Nanobody substitutions against a Ruminococcus acyl carrier protein

A leucine juts from a helix of the target, an acyl carrier protein from Ruminococcus, on a face it shares with several acidic residues. The binder modelled against this face is a 121-residue nanobody.

Target sequence: MEKKLIDEKLRKILKDNTLMALCDENVKESSDLVEDLGLDSLTLVSFISDVEDELDIEFELDELSTDIIGKYGSLLELAENKINNKE

Starting nanobody: QVQLVESGGGLVQAGGSLRLSCAASGYSIEYFNMGWFRQAPGKEREGVAAMRSDGRLILYADSVKGRFTISRDKGKNTVYLQMDSLKPEDTATYYCAALSARRGPGREIQWGQGTQVTVSS

The predicted pose of the binder on its target:
């Protein structure tokens, strides 16, 4: 699955989990999911679960640090890696 | 419609500990992502801890990391918040929250009634 399509799917899932009205310009690779994009601890957990379900992947426990899953770009790269390696 | 009832709040001195409980009924907590939120007077409600429905992902707010621990007992259908090294800043009403782990329409956070925690200096 191409990174662009993964990015599109993640952005849709993010918009479904935040109360903020987001447009594509608001979501950058450096964006903090909590501080910048309107998630809290519970909706971040929900967002990660929704990503796993949508992409049919499973993140490992050591991949789920806030340094990785707290930044949009880091999460996108992790998701891309998981998809490309599940085969 | 899961029903949530919090207990275990109270008055405690700074440096002390409390354990909050959230008894769930109507549905098994295994179908929900579970969380704890708090709201101090004049402040926005904030998430402090969350646990994914499978128990494998746990997240904490930076302000409580290392001091608070979320856990659960599936047999008692209950979620806990162990709060150690309490500070006056932790004074708030604490709410248990449940969010269906399943995507779909009508997915809303279900809230408990709240329990007061007051930390004296």
């Amino acid at each position: 699955m191409e990174k662009k399509l993964i990015d599109e799917k993640l952005r849709k899932i993010l918009k479904d989990n935040t109360l903020m009205a987001l447009c594509d310009e608001n979501v950058k690779e450096s964006s903090d999911l909590v501080e910048d994009l309107g998630l809290d601890s519970l909706t971040l957990v929900s967002f990660i679960s929704d990503v796993e379900d949508e992409l049919d992947i499973e993140f490992e426990l050591d991949e789920l640090s806030t340094d990785i899953i707290g930044k949009y770009g880091s999460l996108l790269e992790l998701a891309e890696n998981k998809i490309n390696n599940k085969e | 419609q899961v029903q949530l009832v919090e207990s275990g709040g109270g008055l405690v001195q700074a440096g002390g500990s409390l354990r909050l409980s959230c008894a769930a009924s109507g549905y098994s907590i295994e179908y929900f992502n579970m969380g704890w939120f708090r709201q101090a007077p004049g402040k926005e409600r904030e998430g402090v801890a969350a646990m994914r429905s499978d128990g494998r992902l746990i997240l904490y707010a930076d302000s409580v990391k290392g001091r608070f621990t979320i856990s659960r007992d599936k047999g008692k259908n209950t979620v806990y918040l162990q709060m150690d090294s309490l500070k006056p800043e932790d004074t708030a009403t604490y709410y248990c929250a449940a969010l269906s782990a399943r995507r779909g329409p009508g997915r809303e956070i279900q809230w408990g009634q709240g329990t007061q925690v007051t930390v004296s200096s």

Residues are numbered sequentially along each chain, not by an antibody scheme, which makes that leucine target L42. All structures and changes in binding here are computed predictions, not measurements. Each design makes one substitution in the parent sequence, meaning the best nanobody so far.

1. How does predicted affinity change with A50Q, in CDR2? Result: It falls sharply. The parent's alanine rests against target S41 and L42, and with glutamine the nanobody cannot be placed reliably. The longer side chain probably has no room this close to the helix.

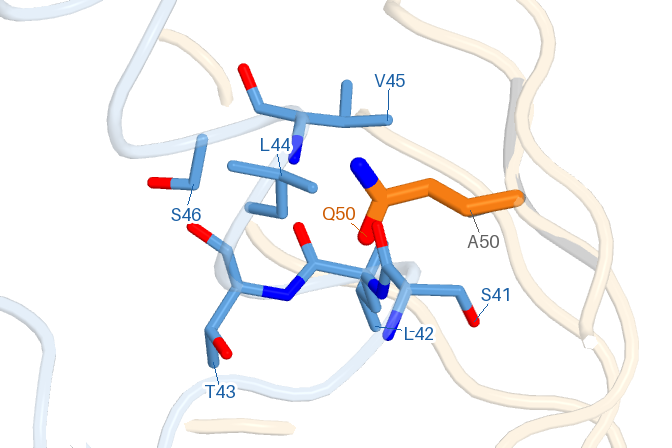
A50Q laid onto the parent's pose, with the old side chain gray, the new one orange and target residues S41 through S46 blue. In every panel, a dashed line is a polar contact in that particular model; the text goes by what most predictions agree on, which may be fewer bonds.

2. Is L57I, in CDR2, a good or bad idea for binding? Result: Neither, as predicted binding holds steady. Leucine lies against target V45, I48 and L64, whereas isoleucine only grazes V45, I48, S49 and E52. Binder R56 gains a salt bridge to target E52 and contact with E58, while binder R103 loses its bridge to target D50. These shifts may cancel out.

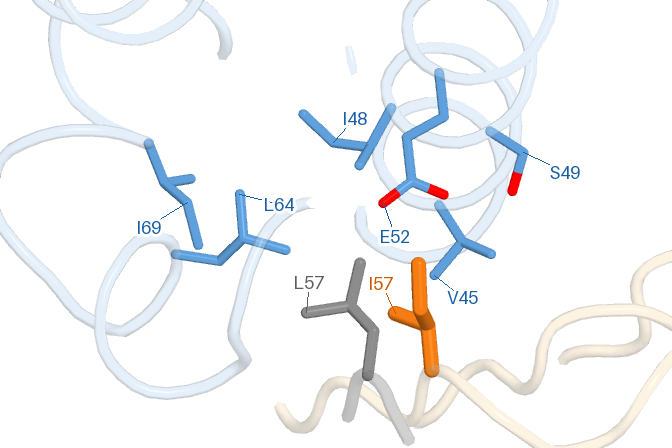
L57I with target V45, I48, S49, E52 and L64.

3. Does L57F improve affinity? Result: No, predicted affinity is steady. Phenylalanine keeps the leucine's contacts with target V45, I48 and L64 and also reaches I69, while binder R103 again loses its bridge to target D50. This hydrophobic patch seems to accept a ring without rewarding it.

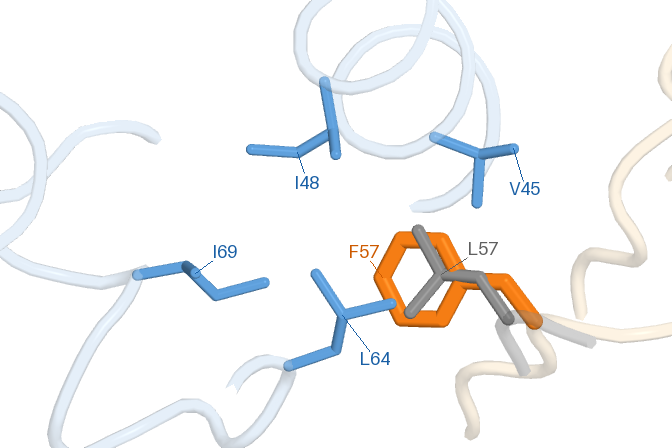
L57F with target V45, I48, L64 and I69.

4. What does N33L, in CDR1, do to affinity? Result: Predicted affinity falls. Asparagine sits against target V45, and leucine touches both V45 and S46. Binder R56 also gains a salt bridge to target E52, and binder R107 a hydrogen bond to target N17. Despite these additions, a nonpolar side chain may be a poor neighbour for the serine's hydroxyl.

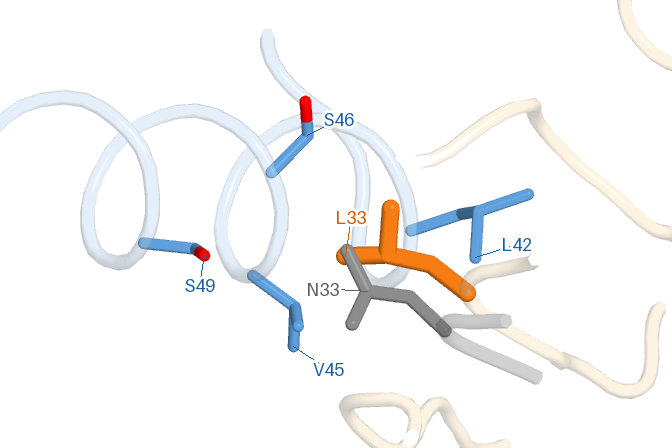
N33L with target L42, V45, S46 and S49.

5. Is I109R, in CDR3, a good or bad idea? Result: A good idea, as predicted affinity rises. Arginine keeps the isoleucine's contact with target L42 and adds a salt bridge to D40. Its hydrocarbon stem and charged tip plausibly suit a leucine with an acid beside it. Elsewhere, binder R52 gains a hydrogen bond to target S49, and binder R103 loses its bridges to target D16 and D50. I109R joins the parent sequence.

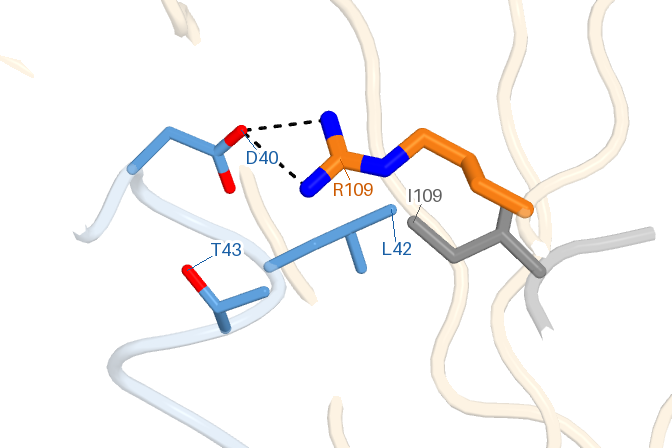
I109R with target D40, L42 and T43.

6. Does L57I improve affinity in the parent sequence carrying I109R? Result: No, predicted affinity drops steeply. Leucine still lies against target V45, I48 and L64, but the isoleucine variant has no dependable binding mode. The contacts do not explain why a previously neutral substitution now costs so much.

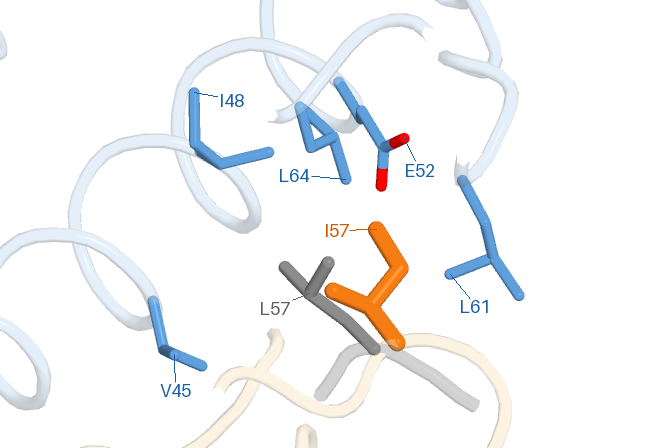
L57I with target V45, I48, E52, L61 and L64.

7. How does affinity respond to R107W, in CDR3? Result: Predicted affinity falls sharply. The arginine forms a hydrogen bond with target N17 and a salt bridge with D50, and with tryptophan no convincing complex emerges. A bulky, neutral ring cannot replace the charge pairing, which probably matters at this polar spot.

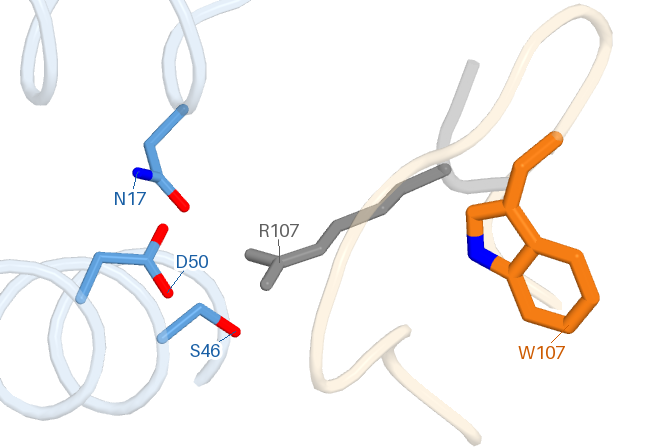
R107W laid onto the parent's pose, with target N17, S46 and D50.

8. Is L99R, in CDR3, good or bad for binding? Result: Neither, really, as modelled binding holds steady. Leucine rests on target L42 and T43. Arginine gives up that packing for a hydrogen bond to target N17, and binder R109 gains one to target T43. The exchange appears roughly even.

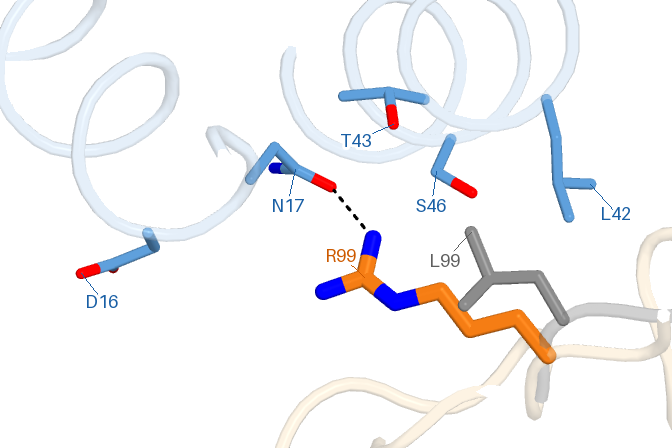
L99R with target D16, N17, L42 and T43.

9. Does L99V improve affinity? Result: No, computed affinity stays level. The shorter valine loses the leucine's contact with target T43 but still meets L42. Together with L99R, this suggests a tolerant position.

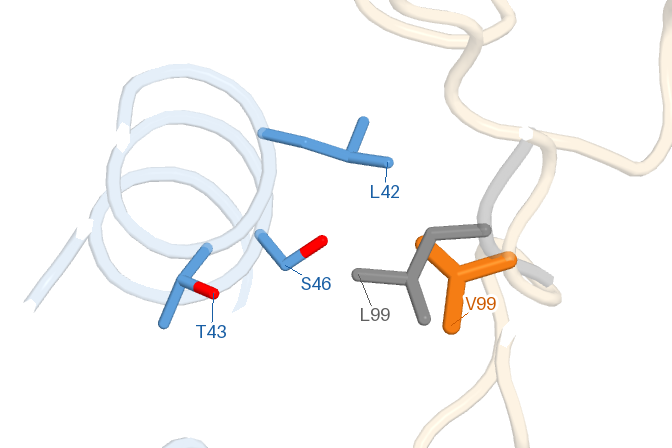
L99V with target L42, T43 and S46.

10. What happens to affinity with G35R, in CDR1? Result: Predicted affinity falls a long way. Glycine just brushes target L42, and with arginine the nanobody's placement becomes uncertain. Having no side chain here may leave space that the target's leucine needs.

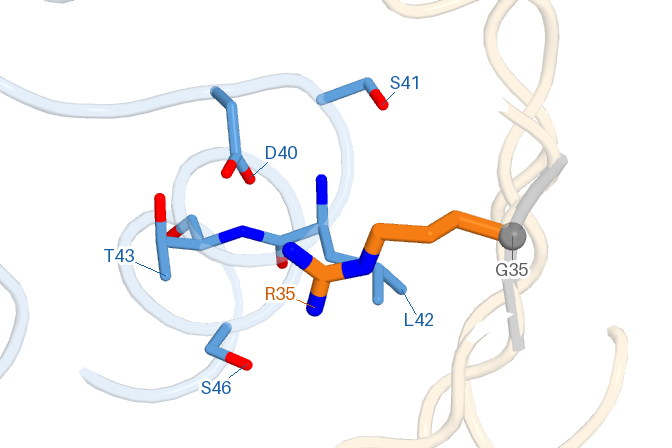
G35R laid onto the parent's pose, with target D40, S41, L42, T43 and S46.

11. Is R103H, in CDR3, a good or bad idea? Result: A bad idea, as predicted binding drops. Arginine lies along target D50 and forms a salt bridge with E54. Histidine stays against D50 and hydrogen-bonds to it, but loses the bridge. Being shorter and mostly uncharged, it probably serves this acidic pair less well.

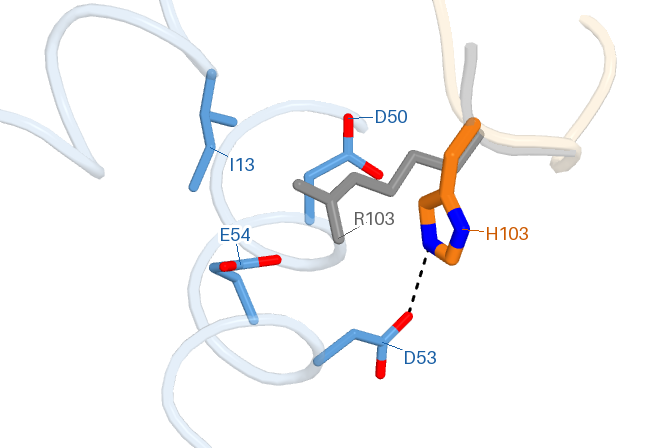
R103H with target I13, D50, D53 and E54.

12. Does N33S improve affinity? Result: No, predicted affinity drops sharply. In the current parent sequence, asparagine touches target V45 and hydrogen-bonds to S46. Serine only skims target L42 and V45, and binder R52 loses its hydrogen bond to target S49. Polarity alone seems insufficient without the amide's reach.

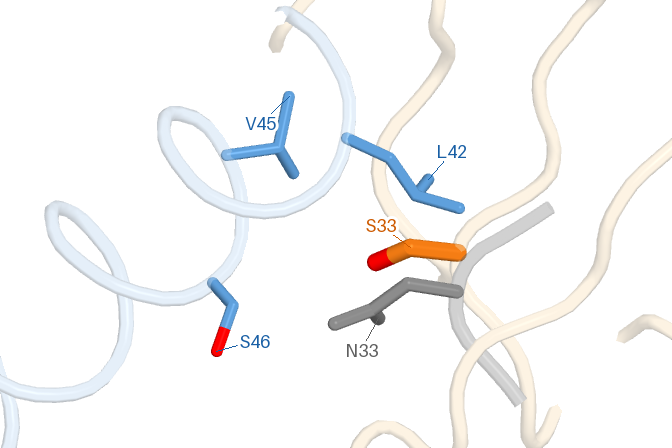
N33S with target L42, V45 and S46.

13. How does predicted affinity change with R52N, in CDR2? Result: It rises. Arginine touches target V45, hydrogen-bonds to S49 and forms a salt bridge with E52. Asparagine keeps just the S49 bond and settles against that serine, while binder R56 takes over the bridge. Binder N33 gains packing against target S46, and binder A50 against target V45, though binder L57 loses target V45 and L64. The compact amide may let the nanobody sit more snugly on the helix. R52N joins I109R in the parent sequence.

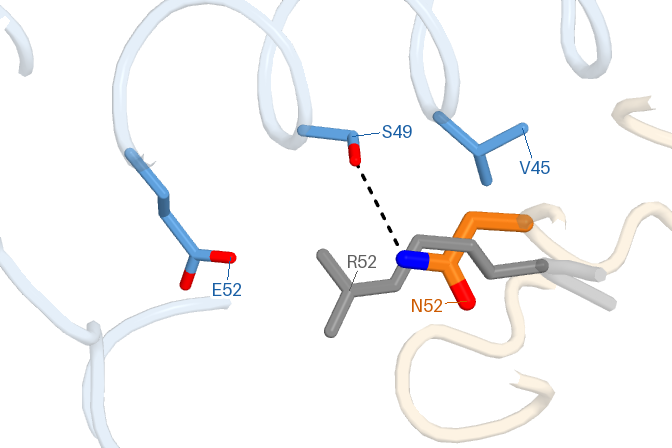
R52N with target V45, S49 and E52.

14. Is P105R, in CDR3, good or bad for binding? Result: Neither, as predicted binding is about the same. Proline makes only glancing contact with target D16, and arginine finds no lasting partner. Extra positive charge seems to bring little when it goes unpaired.

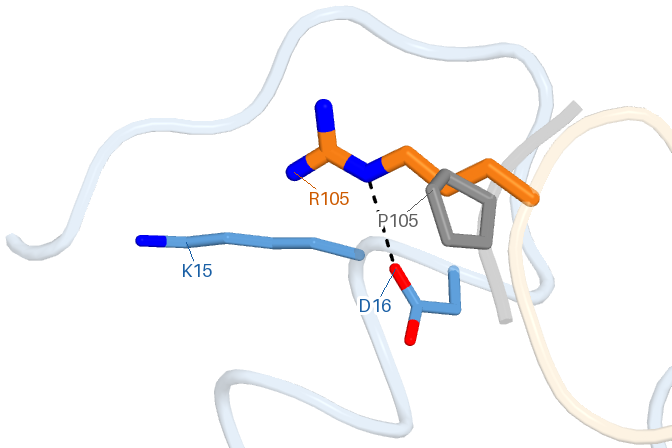
P105R with target K15 and D16.

15. Does N33M improve affinity? Result: No, computed affinity drops steeply. Asparagine both presses against target S46 and hydrogen-bonds to it, while methionine leaves the bound arrangement in doubt. With leucine and serine also faring worse, this position appears to need asparagine's combination of size and polarity.

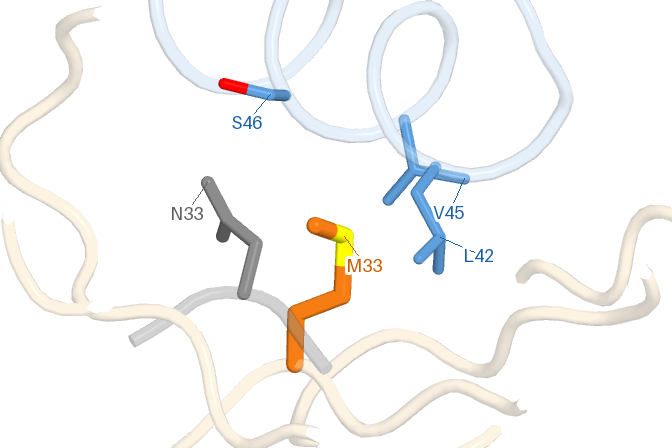
N33M with target L42, V45 and S46.

16. What does L59M, in CDR2, do to affinity? Result: Predicted affinity holds steady. Methionine covers target L44 and V45 just as leucine does, so either hydrophobic side chain seems adequate.

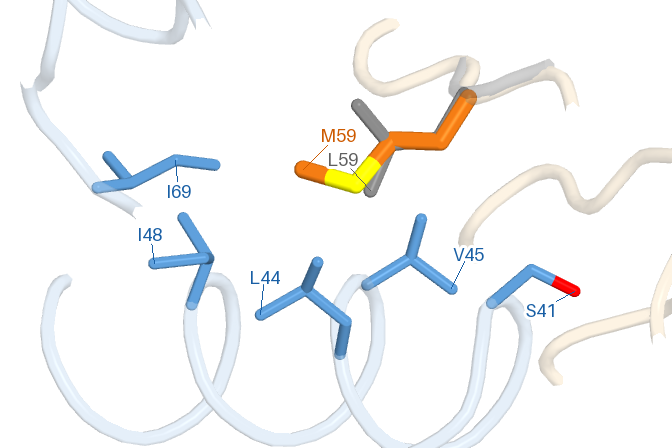
L59M with target S41, L44, V45, I48 and I69.

17. Is A97V, in CDR3, a good or bad idea? Result: Neither, as modelled binding hardly moves. Alanine scarcely reaches target L42, whereas valine packs against it, as binder A50 now does too. However, binder R109 loses its packing with that leucine, and binder R103 its packing with target E54. Contact seems to be redistributed with no net benefit.

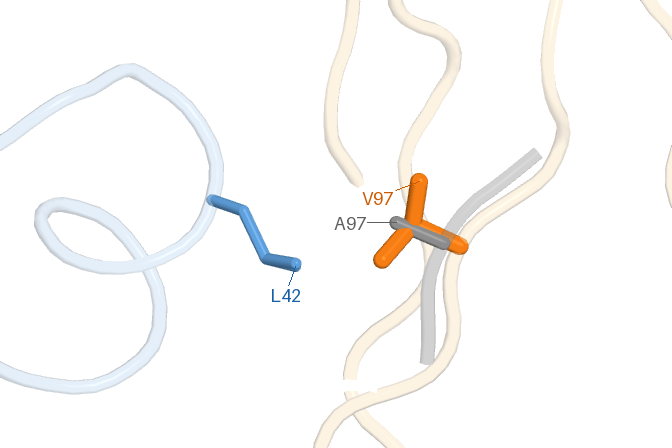
A97V with target L42.

18. Does R56D, in CDR2, improve affinity? Result: No, predicted affinity drops. Arginine forms a salt bridge with target E52, leans on E58 and hydrogen-bonds to the backbone of F59. Aspartate holds no stable contact and is probably repelled by the two glutamates. New packing of binder A50 with target L42, and of binder L57 with target V45, does not make up the loss.

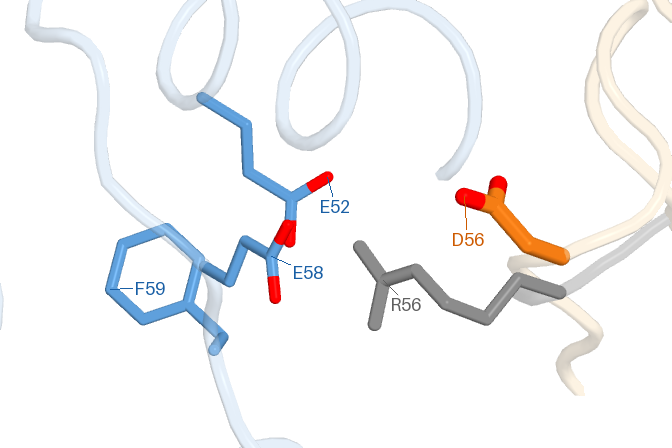
R56D with target E52, E58 and F59.

The best design overall is R52N/I109R. It is predicted to bind far better than the starting nanobody, and its interface is modelled with confidence.

Final sequence: QVQLVESGGGLVQAGGSLRLSCAASGYSIEYFNMGWFRQAPGKEREGVAAMNSDGRLILYADSVKGRFTISRDKGKNTVYLQMDSLKPEDTATYYCAALSARRGPGRERQWGQGTQVTVSS

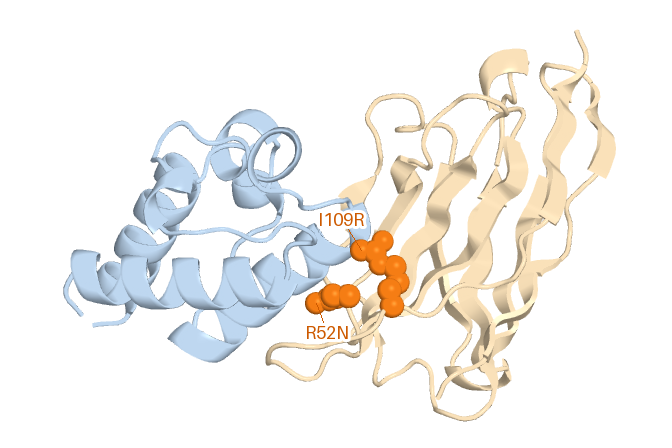
The whole final complex, with the target pale blue, the binder pale orange and the R52N/I109R side chains as orange spheres.

Against this target, the predictions favor a binder that covers the hydrophobic face of the helix and pairs arginines with the surrounding acids. Binder F37, A50, L57, L59 and L99 supply the cover over target L42, L44, V45 and I48. Binder R109 pairs with target D40 while touching L42, and binder R56, R103 and R107 pair with target E52, E54 and D50, respectively. Opposite target S46 and S49, the predictions prefer asparagine at binder positions 33 and 52, in the latter case even over a salt-bridging arginine.

They argue against long side chains at binder G35 and A50, against giving up the arginines at 56, 103 and 107, and against a smaller or nonpolar residue at 33. Binder positions 59, 97, 99 and 105 accept the substitutions tried without predicted gain, while tolerance at 57 depends on the rest of the sequence.